# Mutations in a minibinder against a Brevibacillus ParB/Sulfiredoxin domain-containing protein

The target was a ParB/Sulfiredoxin domain-containing protein from Brevibacillus.

Target sequence: MAQWTTKINPSAMDFAFRLSKYDCYRKRTGKCSLLLTEKEYATEIQKEKQSKKSYGDGSVRKCVDLKNSLLEHGNQSDIRITSNSCNHWAITDGQHRLCIYKTLNISNIEVIESQGSDYICRVCYFKKKSFKFRIKSYLGLEREFVR

Starting binder: MTVRERILAGARRALEEPETAPKGIGLTPGDLAVFLAYVALQIERAGDLSNEEQDDILDDGLDEMEAAIFAGRQQEIVAEARRALQ

In silico complex, binder last:
């Protein structure tokens, strides 16, 4: 498959994400850590320190730490995307970084685009097939979603 | 919003805007609303659950309802839900 480097504005594009309560604070709690006030953030950090449970990538600090690294050092590895026939972009690599850029309205992001697919994305596919997916999508709770 | 809050919002929407509810799933919008309210009640009765634990309860309820719909017995769950919500 051919691929090339291009620059994109993530806010102007629709991506098929695969983020769940295990790897996204917003999916776990309902609110994105990047949108917390400093006071709210400090409170959530203390709650997680007092918890016996490890939250891993679903920790309140995951996206904030990644954002700070991106702002200070730029991307440290390739972001990889490809288009689908449904006009939703598949993310081969870099979904947390793209979510951050989209959430913060940061444009002119260098990515590696590979040749597009004639197939629909996973989200469009599952909307047609699964009872659980359709109900969770109606509630805004699906792991796979377009944003 | 927590999982429970999203479930309750969905239940209200199914009642107030039934045309937005998923179609062809084996439940009317009214029965969907009753079922969702029942799941939210189960979450509330379980105490201080994390969002992860709330999602697990929802997943279990959805699996049970899907099985009931496949067997043609969804109205048993809906009837139980209506009694619990009174």
């Amino acid at each position: 498959m051919a691929q090339w480097t291009t620059k994109i504005n993530p806010s102007a594009m629709d991506f098929a994400f695969r983020l769940s309560k295990y790897d996204c604070y917003r999916k776990r709690t309902g609110k994105c850590s990047l949108l917390l006030t400093e006071k709210e953030y400090a409170t959530e950090i203390q709650k997680e320190k007092q918890s016996k449970k490890s939250y891993g990538d679903g920790s309140v600090r995951k996206c904030v730490d990644l954002k700070n690294s991106l702002l200070e050092h730029g991307n440290q590895s390739d972001i990889r995307i490809t288009s689908n026939s449904c006009n939703h972009w598949a993310i081969t690599d870099g979904q947390h970084r793209l979510c951050i850029y989209k959430t913060l309205n940061i444009s002119n992001i260098e990515v590696i685009e590979s040749q597009g697919s004639d197939y629909i994305c996973r989200v469009c596919y599952f909307k047609k097939k699964s009872f659980k997916f359709r109900i969770k999508s109606y509630l805004g709770l699906e792991r796979e979603f377009v944003r | 919003m927590t999982v429970r809050e999203r479930i309750l919002a969905g239940a209200r929407r199914a009642l107030e805007e039934p045309e937005t509810a998923p179609k062809g799933i084996g439940l009317t919008p009214g029965d969907l609303a009753v079922f969702l309210a029942y799941v939210a009640l189960q979450i509330e009765r379980a105490g201080d659950l994390s969002n992860e634990e709330q999602d697990d309860i929802l997943d279990d309820g959805l699996d049970e309802m899907e099985a009931a719909i496949f067997a043609g017995r969804q109205q048993e769950i809906v009837a139980e839900a209506r009694r619990a919500l009174q």

All structures and binding effects reported here were computed, not measured.

## I25V and D31Q

The model suggested that I25V with D31Q left affinity where it was. In a binder loop, I25 had packed against target F131; the smaller valine still did so and also met target R134. Binder position 31, in helix 2, made no steady contact either way. The starting binder remained the template, the design on which further mutations were made.

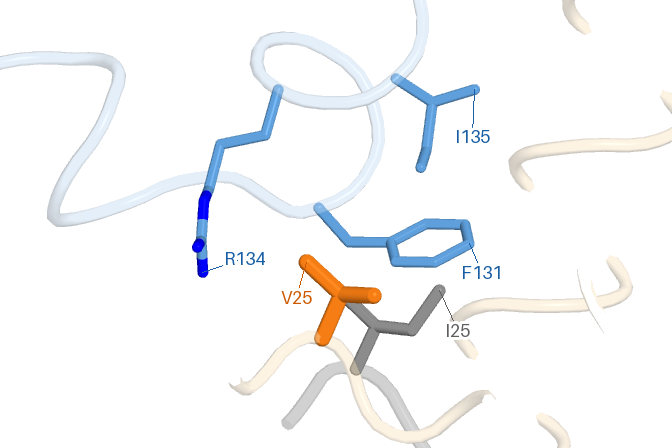
I25V beside target F131, R134 and I135, with the old side chain gray, the new one orange and target residues blue. In every panel, a dashed line is a polar contact in that particular model; only those that persist from model to model count as bonds in the text.

## A21E

Given A21E, the variant was expected to equal the template in binding. Alanine and glutamate at this loop position both only grazed target Y138. Binder T20 gained a hydrogen bond to that tyrosine, but the mutation was not kept.

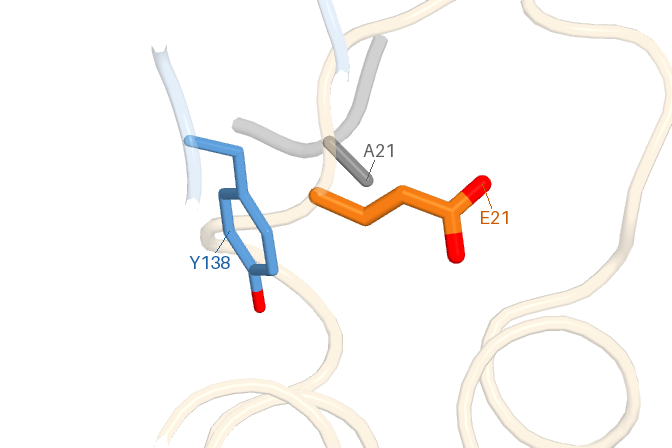
A21E beside target Y138.

## I25V and A71Q

The I25V/A71Q form was predicted to perform on a par with the template and was set aside. Valine again preserved the packing on target F131, while binder position 71, in helix 3, formed no lasting contact.

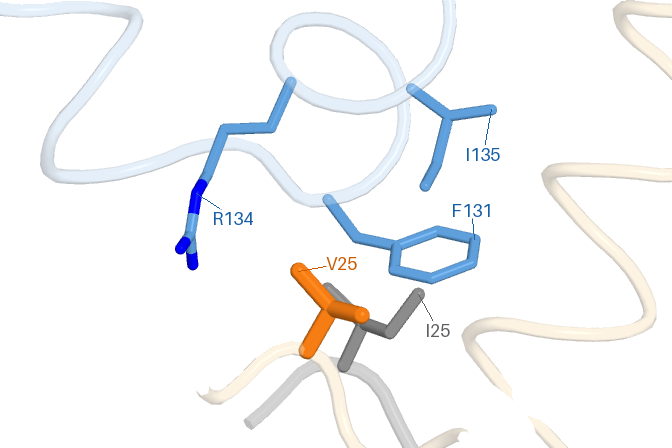
I25V beside target F131, R134 and I135.

## T20S and E52Q

The T20S/E52Q variant showed unchanged predicted binding. Binder loop position 20 stayed at the fringe of target Y138. In helix 3, the neutral Q52 hydrogen-bonded to target Y22, against which glutamate had packed. Neither mutation was retained.

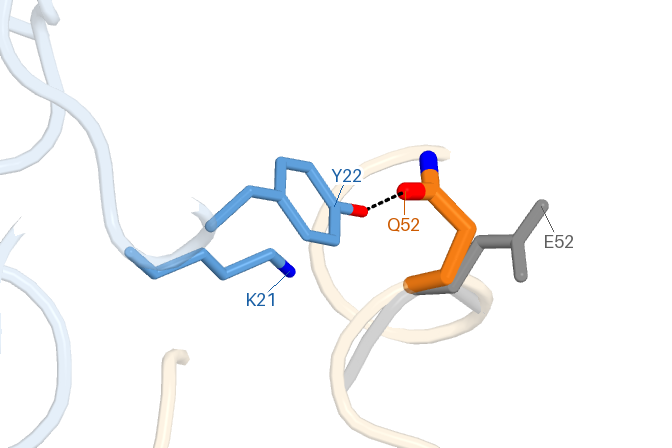
E52Q near target K21 and Y22, with the old binder overlaid on the new pose.

## R6K and Q74P

For R6K with Q74P, the computed outcome was flat, and the template stood. In binder helix 1, lysine packed on target L141 as arginine had. Position 74, in helix 4, had no steady target contact before or after.

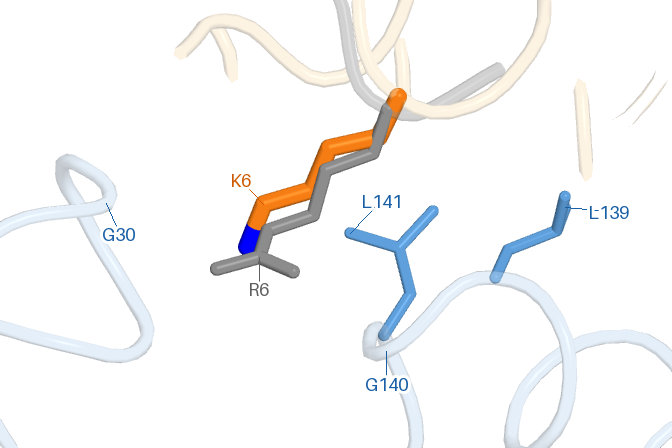
R6K near target G30, L139, G140 and L141.

## R6K

Following R6K alone, the complex showed unchanged modelled binding, so arginine stayed. Both side chains have long aliphatic stems, which probably explained their equivalent packing on target L141.

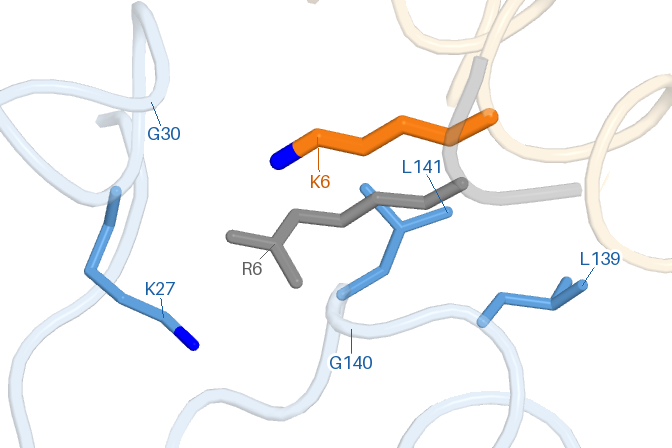
R6K near target K27, G30, L139, G140 and L141.

## T20V and E66Y

The model suggested that T20V with E66Y did not shift affinity, and both were dropped. Binder V20 only brushed target Y138, as threonine had. In helix 3, Y66 packed on target F131 like the glutamate before it, with no evident advantage from pairing two aromatic rings.

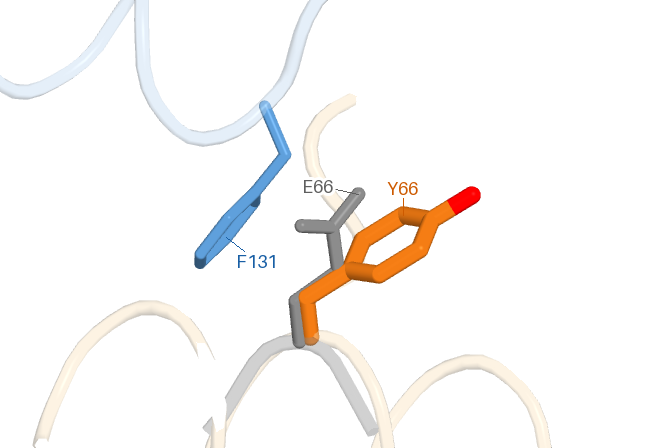
E66Y beside target F131.

## T2H and A21L

With T2H and A21L, the variant was expected to match the template. Binder loop position 2 still lacked a steady contact, while the larger L21 turned a glancing contact with target Y138 into packing. Binder G10, L27 and D63 also gained contacts. The contacts did not explain the absence of a gain, and the template was kept.

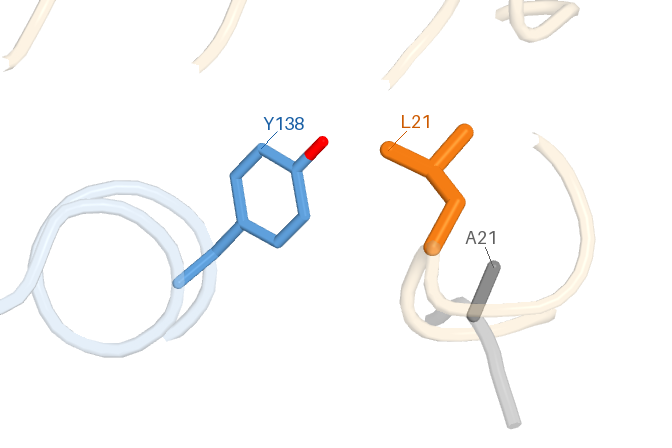
A21L beside target Y138.

## E52I and E66D

Against the target, the E52I/E66D form was predicted to do about as well as the template and was not adopted. Binder position 52 moved from target Y22 to K21, adding a backbone hydrogen bond to its packing. The shorter D66 still packed on target F131. Both positions appeared tolerant.

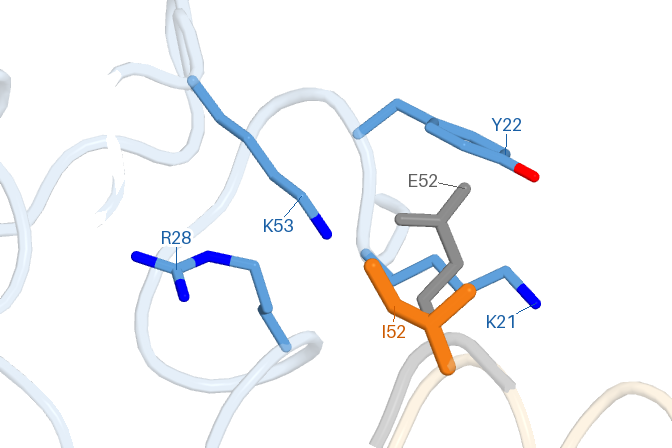
E52I near target K21, Y22, R28 and K53.

## I25V and D55E

The I25V/D55E variant showed better predicted binding and became the template. V25 kept its packing on target F131. In binder helix 3, E55 preserved the aspartate's salt bridge to target K136 and also packed against that lysine, plausibly through its extra methylene. Binder P22 gained packing on target I135, while binder R13 lost a hydrogen bond to the target Y138 backbone. Because I25V had appeared in two neutral variants, D55E was the likelier cause, although it was not tested alone.

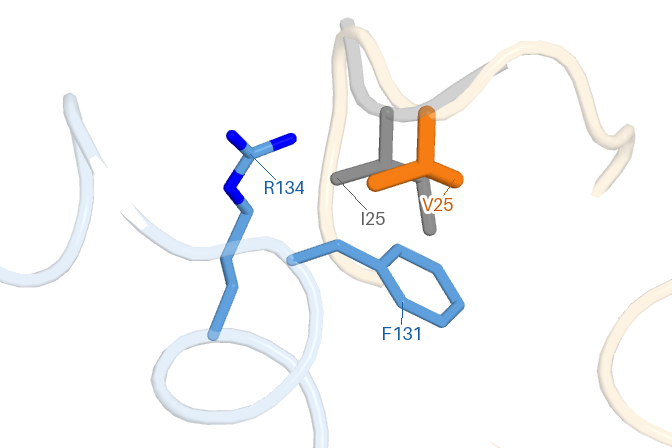
I25V near target F131 and R134, with the old binder overlaid on the new pose.

## K23W and L58Y

Computed against the new template, K23W with L58Y was strongly negative for binding and was discarded. In the binder loop, K23 had formed a backbone hydrogen bond with target R134, whereas tryptophan made no steady contact. In helix 3, L58 had packed on target L139; tyrosine also reached target K136 and L141, but binder E55 lost its salt bridge and packing with K136. The bulky ring may have displaced that pairing, though the effects of the two mutations could not be separated.

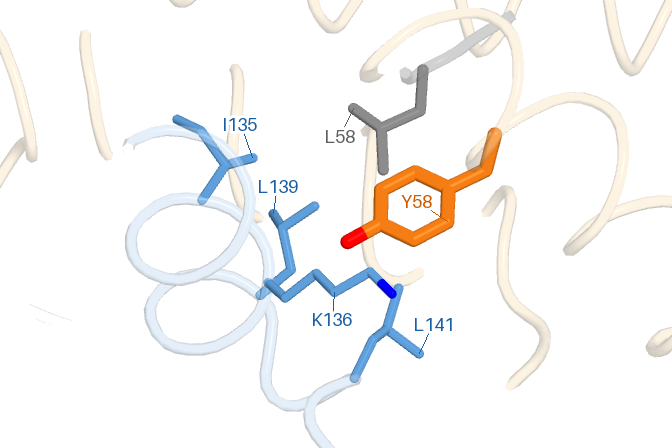
L58Y near target I135, K136, L139 and L141.

## K23P

Following K23P, the complex showed improved predicted binding, and this variant became the template. Proline kept the backbone hydrogen bond with target R134 and added packing against it. Its ring may also have stiffened the loop, and it removed a positive charge near the arginine. Binder R6 gained a hydrogen bond to the target L139 backbone and binder D59 a salt bridge to target K132, although V25 lost its packing on target F131.

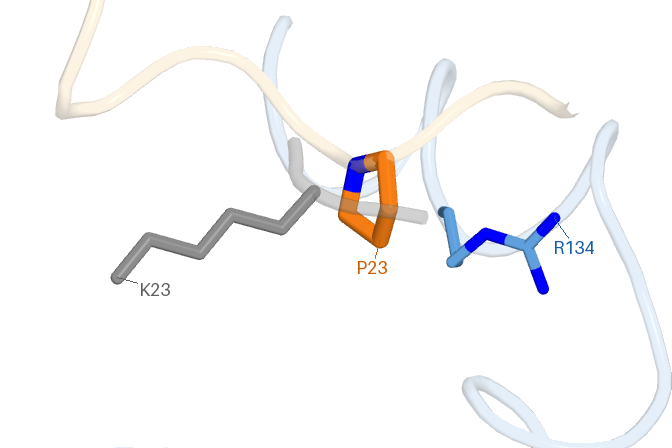
K23P beside target R134.

## N51D

The model suggested that N51D left affinity essentially unaltered, and it was not kept. In binder helix 3, asparagine had made no steady contact, and aspartate merely grazed target K21, apparently too loosely for the opposite charges to help.

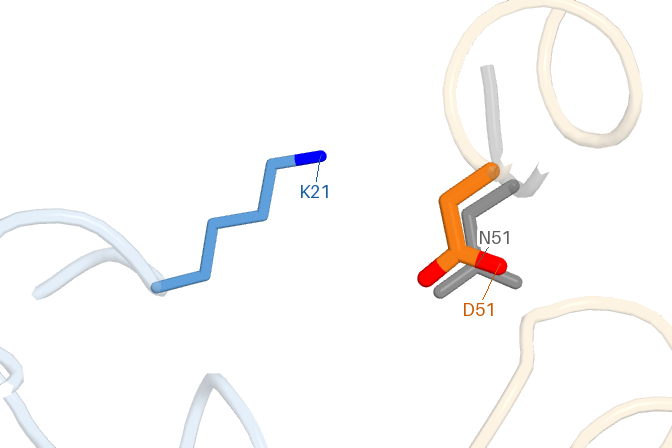
N51D near target K21.

## L58V

Given L58V, the variant was expected to fall short of the template and was rejected. Valine lost the packing on target L139 and only skimmed target L141, while binder E55 no longer packed on target K136. The shorter side chain probably underfilled this hydrophobic site.

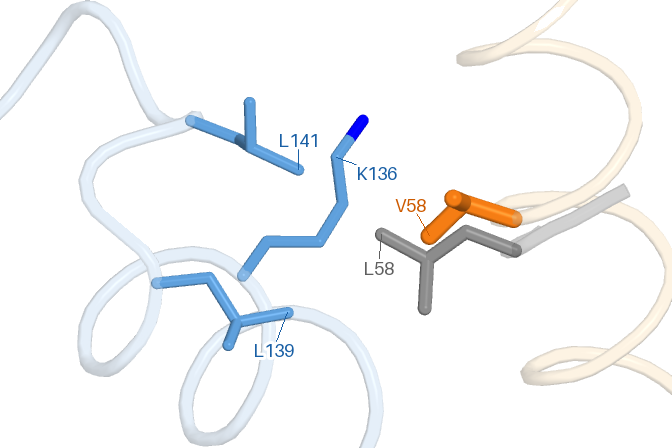
L58V near target K136, L139 and L141.

## I7Q

The I7Q form was predicted to bind on a par with the template, which was retained. Both residues at this helix 1 position made only marginal contact with target L139. Binder L58 lost its packing on L139 without an evident cost, so that contact alone may not explain the preference for leucine.

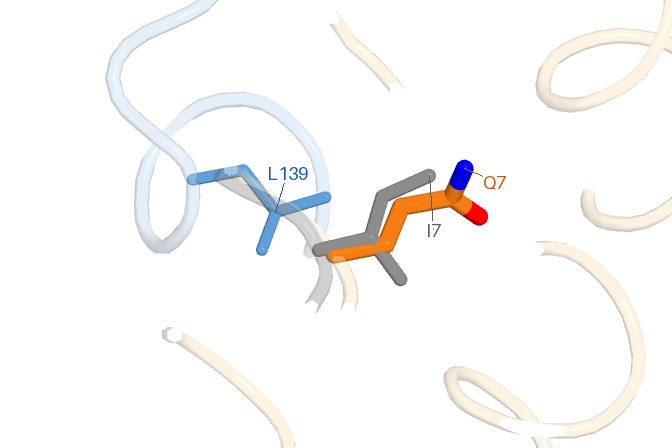
I7Q near target L139.

## L58H

The L58H variant showed poorer predicted binding and was dropped. Histidine lay loosely against target I135, K136, L139 and L141, without leucine's packing on L139. Binder E55 lost its packing on target K136, and binder D59 its salt bridge to target K132. A flat, polar ring seemed ill suited to the site; every variant replacing L58 had disturbed the E55 contact.

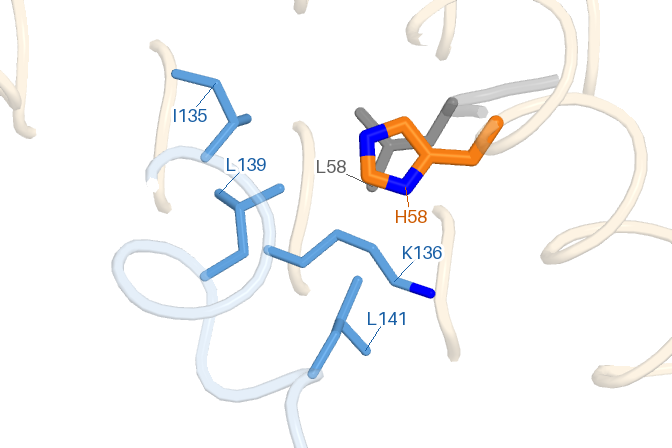
L58H near target I135, K136, L139 and L141.

## P23Q

For P23Q, the computed outcome was negative for binding, so proline stayed. Glutamine kept the backbone hydrogen bond with target R134, but neither it nor binder P22 packed on that arginine. Since glutamine is also uncharged, proline's advantage probably came from shape and rigidity more than from removing lysine's charge.

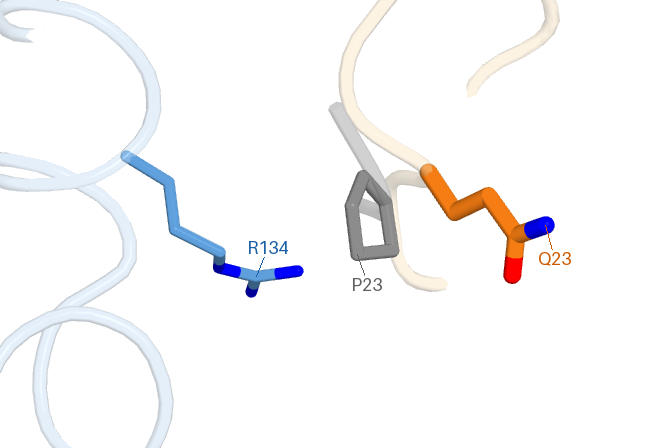
P23Q beside target R134.

## L36V

Following L36V, modelled binding was unchanged, and the mutation was not carried forward. In binder helix 2, leucine had packed on target L139, whereas valine only grazed target I135. Binder L32 shifted from target I135 to F131, and binder T20 gained a hydrogen bond to target Y138, which may have offset the loss.

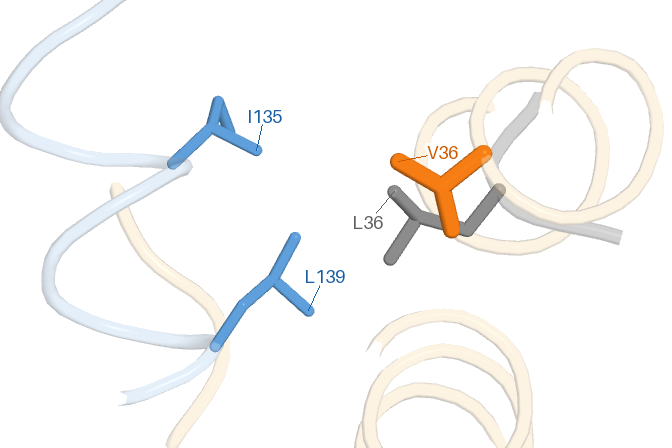
L36V near target I135 and L139.

## Final design and target preferences

The best design carried K23P, I25V and D55E. It had a confidently modelled interface and was predicted to bind far better than the starting binder.

Final binder: MTVRERILAGARRALEEPETAPPGVGLTPGDLAVFLAYVALQIERAGDLSNEEQEDILDDGLDEMEAAIFAGRQQEIVAEARRALQ

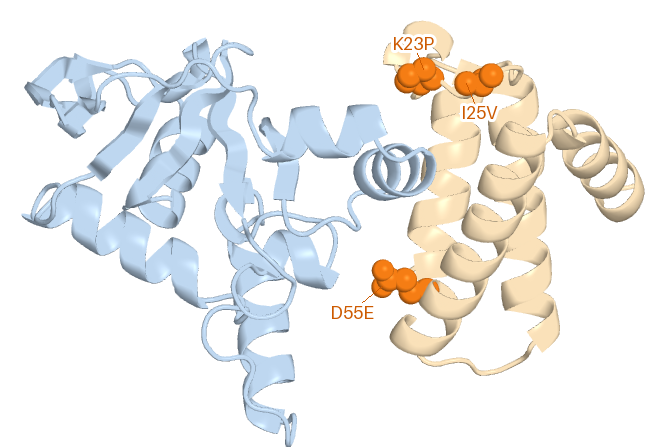
The final complex, with the target pale blue, the binder pale orange and side chains that differ from the start as orange spheres.

The predictions favored a binder that covered the target helix from F131 to L139 with nonpolar side chains and met its lysines with acidic ones. Binder L27, M65, E66 and I69 packed on target F131; binder P22, L32 and L62 on target I135; and binder L36 and L58 on target L139. Binder helix 1 contacted target Y138 through G10, R13 and A14, and target L141 through V3 and R6. Binder E55, D59 and D63 supplied the salt bridges to target K136 and K132. Many of these positions were never varied, so their importance was inferred from contacts alone.

The clearest predicted preferences were proline at binder position 23, against target R134, and leucine at 58, with less direct support for glutamate at 55. Binder positions 6, 7, 20, 21, 36, 51, 52 and 66 tolerated the replacements tried but showed no gain. The predictions argued against lysine or glutamine at 23, valine or histidine at 58, and above all the combination of bulky aromatics at both positions.